Researcher: The target is a DUF4440 domain-containing protein from Actinomycetes.

Target sequence: MGVTIAGKTHRACGPANRGRTMATEITADETARSDEAAARGVVDRVNAAWAAHDADAFADAYTEDATMVLSGDRYFTGRETIRAALIQEFQSRHRGTHLLADIVDVRFIGPDAAVLITEGGVLVPGETVPAEERAIRATWTLARQGGEWFIAAYQNTRNVDGKLPGA

Starting minibinder sequence: GLEYIKKDTAPLVKTLRRSLKDPKKMKKFYKGYMQYLNVMESLYLASPEDTKEDLKNVRKMKKYLKKEYKKLKKEAKKQ

The predicted pose of the binder on its target:
Amino acid sequence: MGVTIAGKTHRACGPANRGRTMATEITADETARSDEAAARGVVDRVNAAWAAHDADAFADAYTEDATMVLSGDRYFTGRETIRAALIQEFQSRHRGTHLLADIVDVRFIGPDAAVLITEGGVLVPGETVPAEERAIRATWTLARQGGEWFIAAYQNTRNVDGKLPGA
Amino acid sequence: GLEYIKKDTAPLVKTLRRSLKDPKKMKKFYKGYMQYLNVMESLYLASPEDTKEDLKNVRKMKKYLKKEYKKLKKEAKKQ
């Protein structure tokens, strides 16, 4: 009867033995897929926090000593500086906005470190694509701490067609 | 006016007050908040003709936040 599975199950691989081997492989494979999903999920957490204008949830996606480098020579260091920025900006220029961050690349550079590249930008009400002047490409450096993934460093640049610096 | 400064700063002060029982955490919040305001001040100084009111307001926010932090520090020591 094991012959039904062309390709298939043999009696030499009994259910108990196959189950143990399959459980080990599935566990290792599930761990690898879980890590990738968890790393990608950091972007979802940030986007959800932004949509809710929840500065605490936004900041908590970052490591305690995280850095953020933004346009206008804005260099923020530390989770609490990031929290302050969003507390203030959700009351002002970011009020009513959403964040678009489409992942275009994910690379694990170690068991506890990953790099994401995203494209998107801040969406004002009514937009599904950011206006050209707000379009960005971003690098997210992620670190796994205590089994969870956090943003250790974030930097973006404007993603527009244009002149190279110095023209 | 001062009313706008207190309203704009209130969420930051509220966060400091939530840390009243943990002075190390409250200090970390305060330092981060002052860094944010310092970064914004630098941004406004780079274009002063376009940001005169913003610059004035951020400087008032820094002063008000520092004053509130000193009050909360004293309150925390009474705990």

Modeller: Every structure and effect on binding here is a computational prediction, not a measurement.

Researcher: Should the Q35I mutant, changed in the binder's second helix, bind worse than the starting design?

Modeller: Yes, it is predicted to bind worse. Binder Q35 rests against target T77 and T81 and hydrogen-bonds to both, including the T77 backbone. Isoleucine has no polar side-chain group and finds no lasting contact, while binder D8 also loses its backbone hydrogen bond to target Q88. The position seems to need a polar side chain. The start remains the incumbent, the best design so far, on which each change is made.

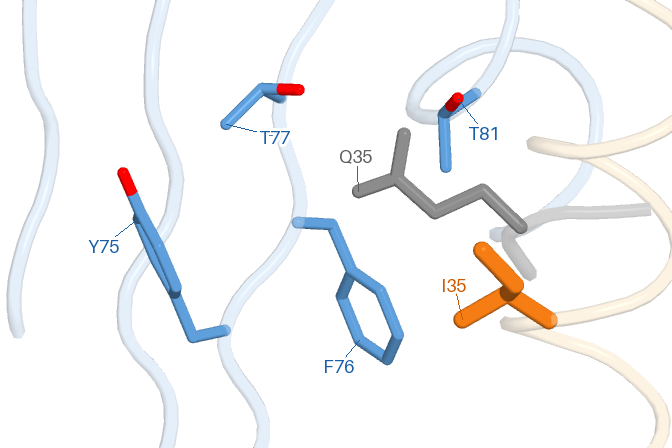
Q35I beside target Y75, F76, T77 and T81, with the old side chain gray, the new one orange and target residues blue. Each close-up shows one of several predicted models, with close polar atoms joined by dashes; the text goes by what most predictions agree on, which may be fewer bonds.

Researcher: What is your best estimate for V39F, a turn further along: does it strengthen, weaken or preserve binding?

Modeller: It weakens binding greatly, by this prediction. Binder V39 sits against R74 and F76 on a target strand, whereas the mutant cannot be placed reliably. The ring may be too bulky for a space that suits valine.

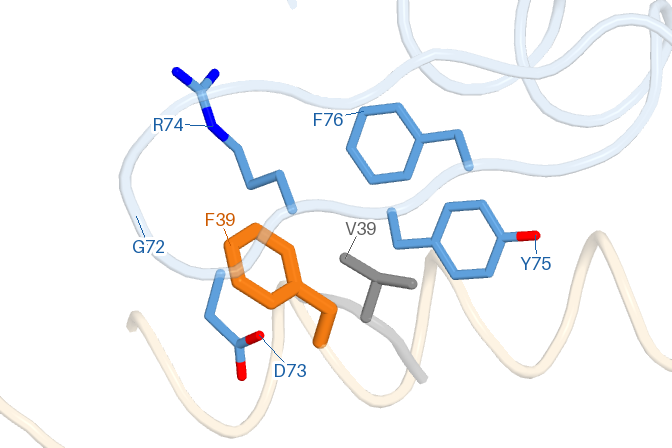
V39F beside the target stretch from G72 to F76.

Researcher: Can I order Y36H, in the same helix, without worrying about losing binding?

Modeller: No, predicted binding drops sharply. Binder Y36 spans target F76 on the strand and A84, A85 and Q88 on a helix. With histidine, no dependable bound arrangement emerges. Its smaller, more polar ring probably cannot cover that largely nonpolar surface.

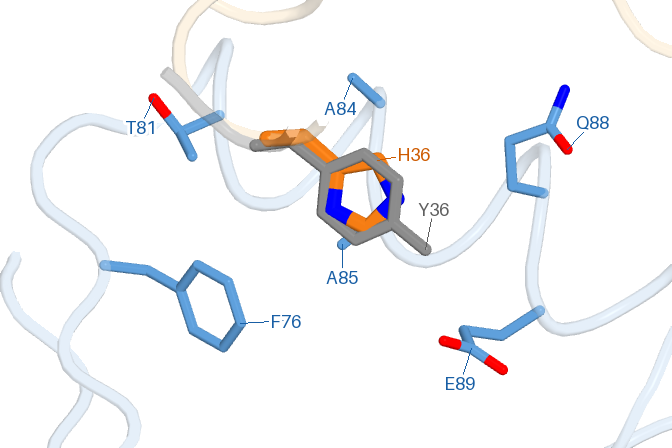
Y36H among target residues including F76, A84, A85 and Q88.

Researcher: Does G32H, a turn earlier in that helix, weaken or strengthen binding?

Modeller: It weakens predicted binding. Binder G32 makes a backbone hydrogen bond to target T81. Histidine also hydrogen-bonds to T81 and leans on target E80 and T81, but binder Q35 stops packing against target T77. Glycine may allow a close approach that is worth more than the added contacts.

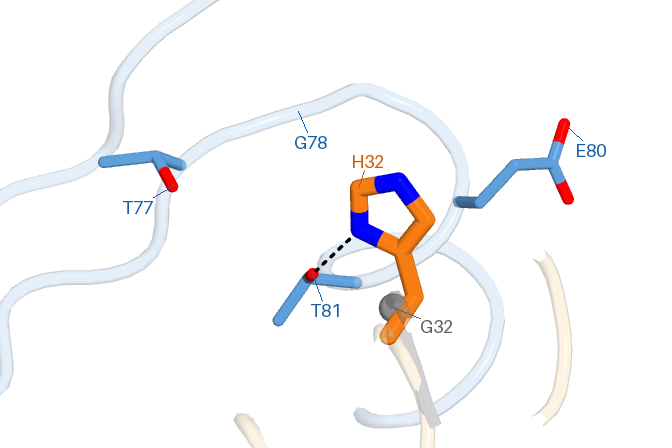
G32H beside target T77, G78, E80 and T81.

Researcher: Up, down or flat: how does Y36M affect binding?

Modeller: Far down, in the prediction. Tyrosine's contacts across the target's strand and helix give way to an uncertain placement of the binder. Methionine is nonpolar but slim and flexible, which suggests that hydrophobicity alone cannot replace the ring.

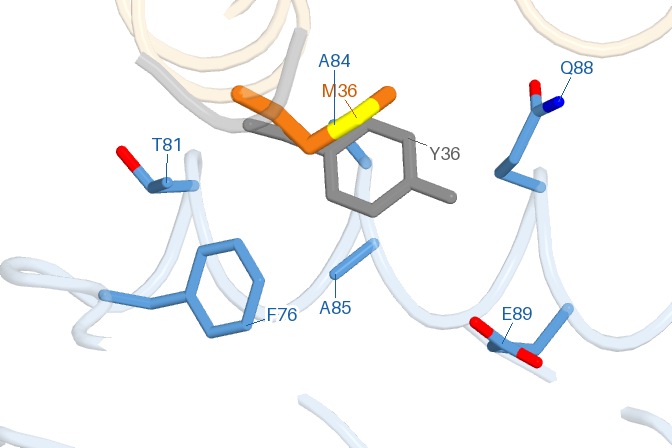
Y36M with nearby target residues, including F76, A84, A85 and Q88.

Researcher: Would Y36I bind any differently from the incumbent?

Modeller: Yes, it is expected to bind much more weakly, and there is no trustworthy complex to inspect. Isoleucine branches close to the backbone and probably lacks the reach to span target F76 and Q88 as tyrosine does.

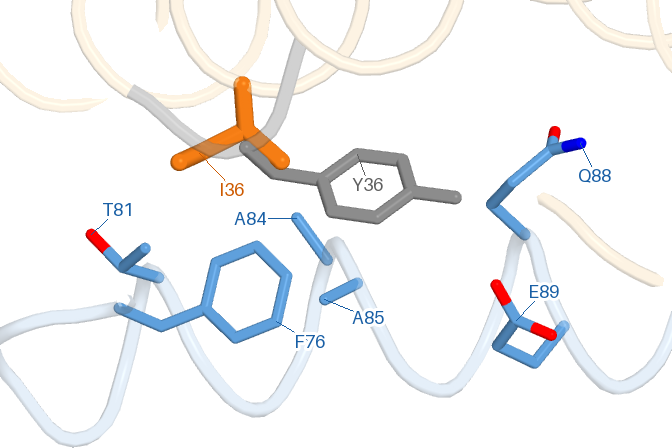
Y36I with target F76, T81, A84, A85, Q88 and E89.

Researcher: Should Y33R, also in the second helix, bind worse than the incumbent?

Modeller: Yes, far worse, as modelled. Binder Y33 lies against target A84, and the arginine mutant has no well-defined docking. A flexible, charged side chain is plausibly a poor cover for alanine's methyl group.

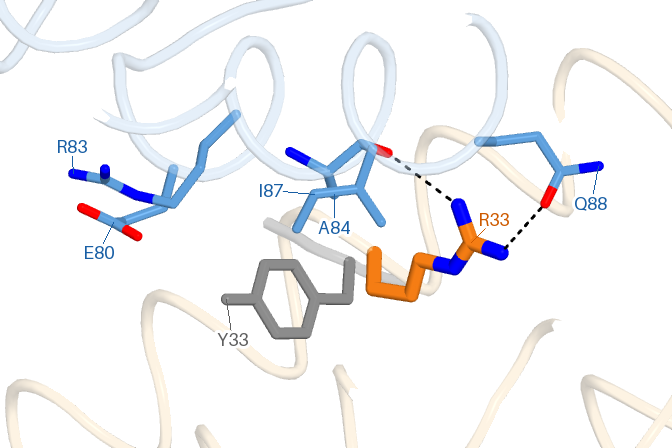
Y33R beside target E80, R83, A84, I87 and Q88.

Researcher: Would you estimate that G32Y strengthens, weakens or preserves binding?

Modeller: It weakens it, by the computed estimate. Tyrosine touches target E80 and T81, and binder M61 gains contact with target Q88, but glycine's backbone hydrogen bond to T81 is gone. Again, extra packing does not appear to make up for bulk at this spot.

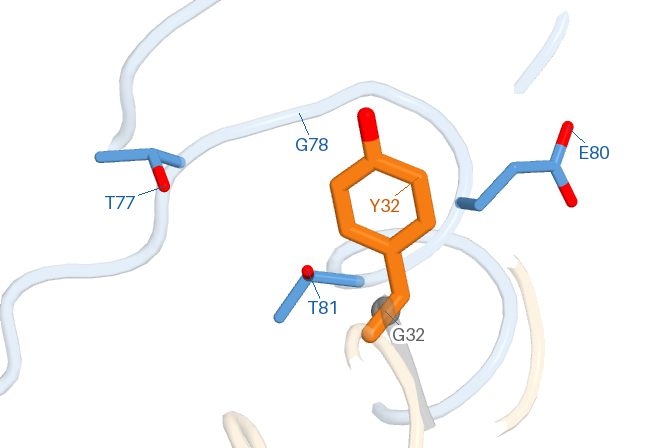
G32Y with target T77, G78, E80 and T81.

Researcher: Can I order G32L and expect to keep binding?

Modeller: No, binding is predicted to drop. Where glycine hydrogen-bonds to target T81, leucine only grazes T77 and T81, and the binder shifts. Binder I5, L12 and T15 gain contacts with target Q91, R83 and E80, respectively. However, target Q88 loses its hydrogen bond with binder D8 and its packing with L12, and the salt bridge from binder K28 to target E64 breaks. The added side chain seems to push the binder out of position.

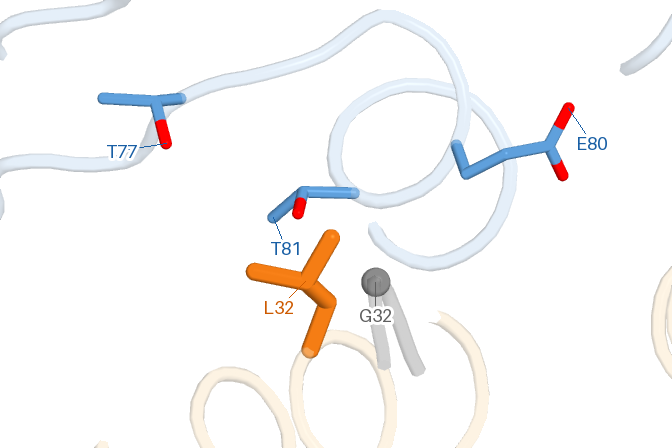
G32L beside target T77, E80 and T81.

Researcher: Does Y36Q strengthen binding or weaken it?

Modeller: It weakens predicted binding severely, leaving the binder's position unresolved. Glutamine can hydrogen-bond, but offers no broad face to target F76, A84 and A85. Together with histidine, methionine and isoleucine, it points to a need for a large aromatic ring.

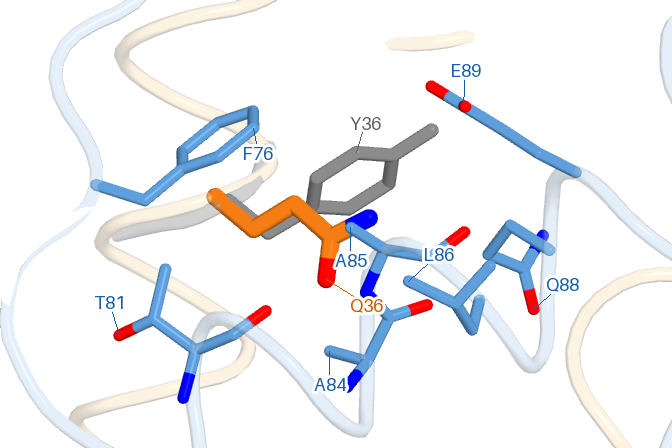
Y36Q overlaid on the incumbent's pose, with target residues including F76, A84, A85 and Q88.

Researcher: Is binding up, down or flat with L12K, in the binder's first helix?

Modeller: Down steeply, as computed. Binder L12 nestles against A84, I87 and Q88 on the target helix, while lysine yields no convincing bound structure. The cost of burying a charge on that patch is a likely reason. The starting design is still the incumbent.

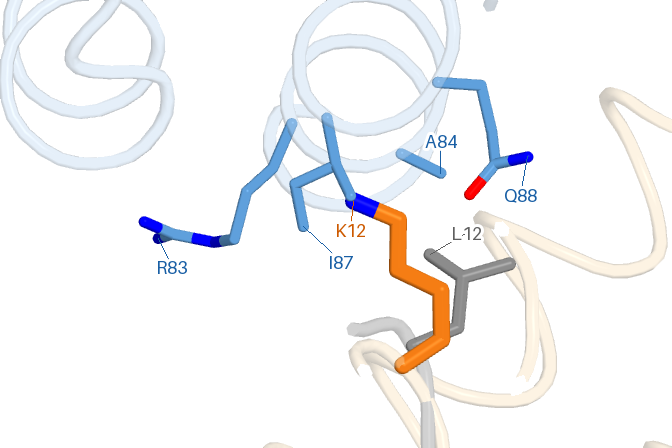
L12K overlaid on the incumbent's pose, beside target R83, A84, I87 and Q88.

Researcher: Would F29R, in the second helix, make the binder bind any differently?

Modeller: Yes, more strongly, according to the prediction. Binder F29 rests against target E80 without answering its negative charge. Arginine keeps that contact and adds a salt bridge, which apparently outweighs having the positive target R83 close by. This mutant becomes the incumbent.

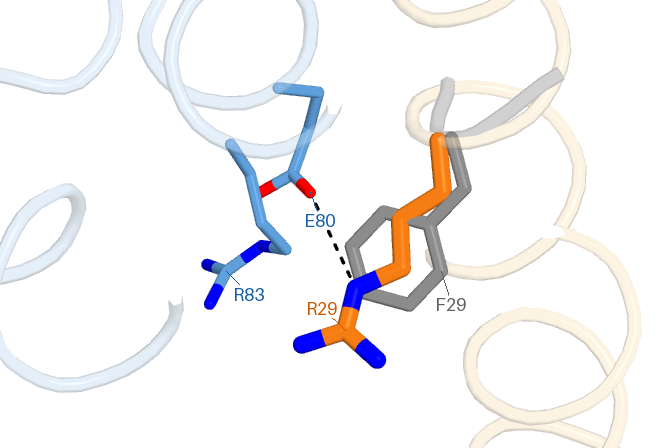
F29R beside target E80 and R83.

Researcher: With R29 in place, should Q35N bind worse than the incumbent?

Modeller: No, it is predicted to bind better. The shorter asparagine keeps the hydrogen bond to target T81 but gives up glutamine's packing and its bonds to target T77. Binder M40 gains contact with target F76, while binder V39 and L43 lose contact with target R74 and G72, respectively. These contacts do not readily explain the gain, though the contrast with isoleucine suggests that the T81 bond matters. The incumbent now carries F29R and Q35N.

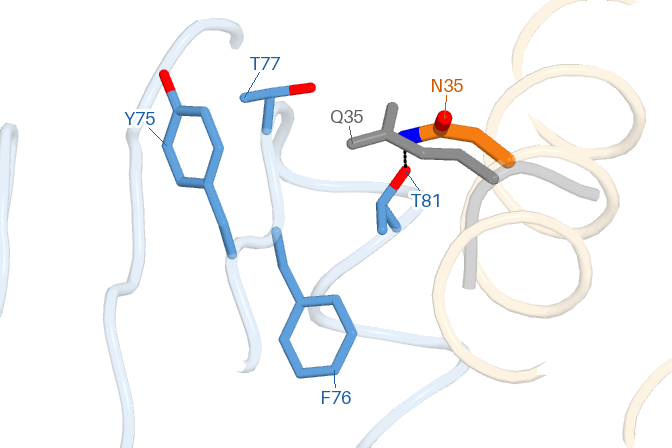
Q35N beside target Y75, F76, T77 and T81.

Researcher: What is your estimate for Y33F: is binding strengthened, weakened or preserved?

Modeller: Strengthened, by this prediction. In the incumbent, binder Y33 touches target E80, R83 and A84, and phenylalanine keeps those partners. Binder T15 also gains contact with target I87. Given the arginine result, the ring seems to be the useful part, and dropping the hydroxyl may make it easier to bury. Y33F joins the incumbent.

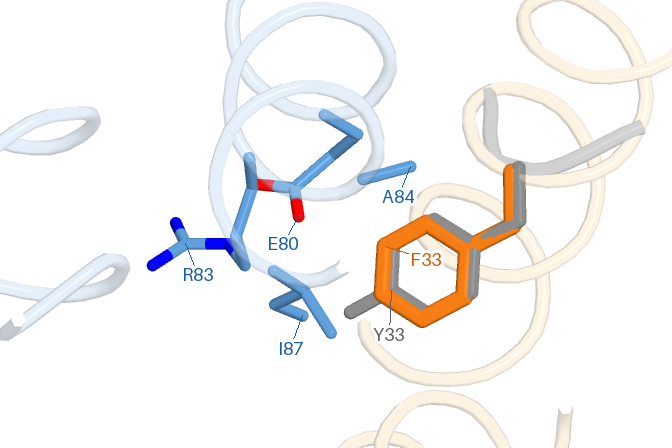
Y33F beside target E80, R83, A84 and I87.

Researcher: Can I order K7Q, in the first helix, without fear of losing binding?

Modeller: Yes, predicted binding holds about steady. Binder K7 only brushes target Q91, as does glutamine, so the charge probably matters little here. The incumbent keeps K7.

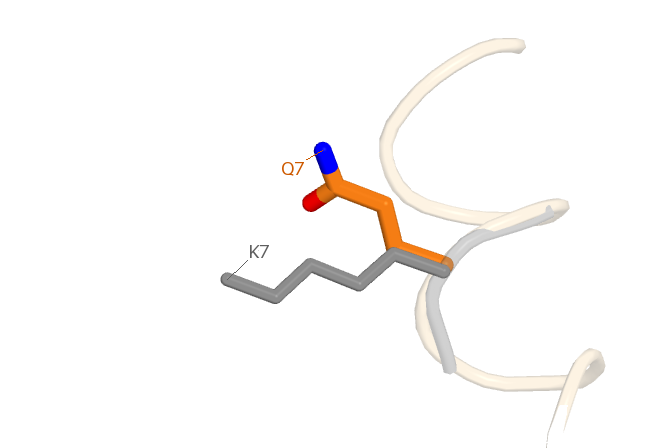
K7Q on the binder, with no target residue near enough to be drawn.

Researcher: Which design ranks best overall?

Modeller: The one carrying F29R, Q35N and Y33F. It is predicted to bind far better than the start, with a confidently modelled interface.

Its sequence: GLEYIKKDTAPLVKTLRRSLKDPKKMKKRYKGFMNYLNVMESLYLASPEDTKEDLKNVRKMKKYLKKEYKKLKKEAKKQ

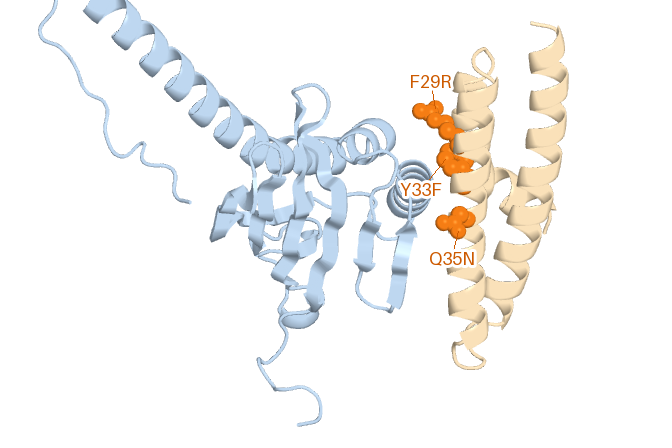
The whole final complex, with the target pale blue, the binder pale orange and the side chains changed by F29R, Y33F and Q35N as orange spheres.

Researcher: What does this target want from a binder?

Modeller: The predictions favor a largely nonpolar core laid across the target's helix and strand. That means a large aromatic at binder position 36, where tyrosine reaches target F76, A84, A85 and Q88, and a plain phenyl ring at 33 against target E80, R83 and A84. Leucine suits position 12, against target A84, I87 and Q88, and compact valine suits 39, joining binder M40 on target F76.

Around that core, they favor glycine at 32 and a short amide at 35, both hydrogen-bonded to target T81, and arginine at 29 to pair with target E80. Binder R18 and K28 form salt bridges to target D56 and E64, and binder D8 makes backbone hydrogen bonds to target Q88 and Q91, though no mutant tests these positions directly.

The largest predicted losses come from replacing Y36 with smaller or nonaromatic residues, putting a positive charge at 12 or 33, and placing a bulky ring at 39. The predictions also argue against bulk at 32 and a nonpolar side chain at 35.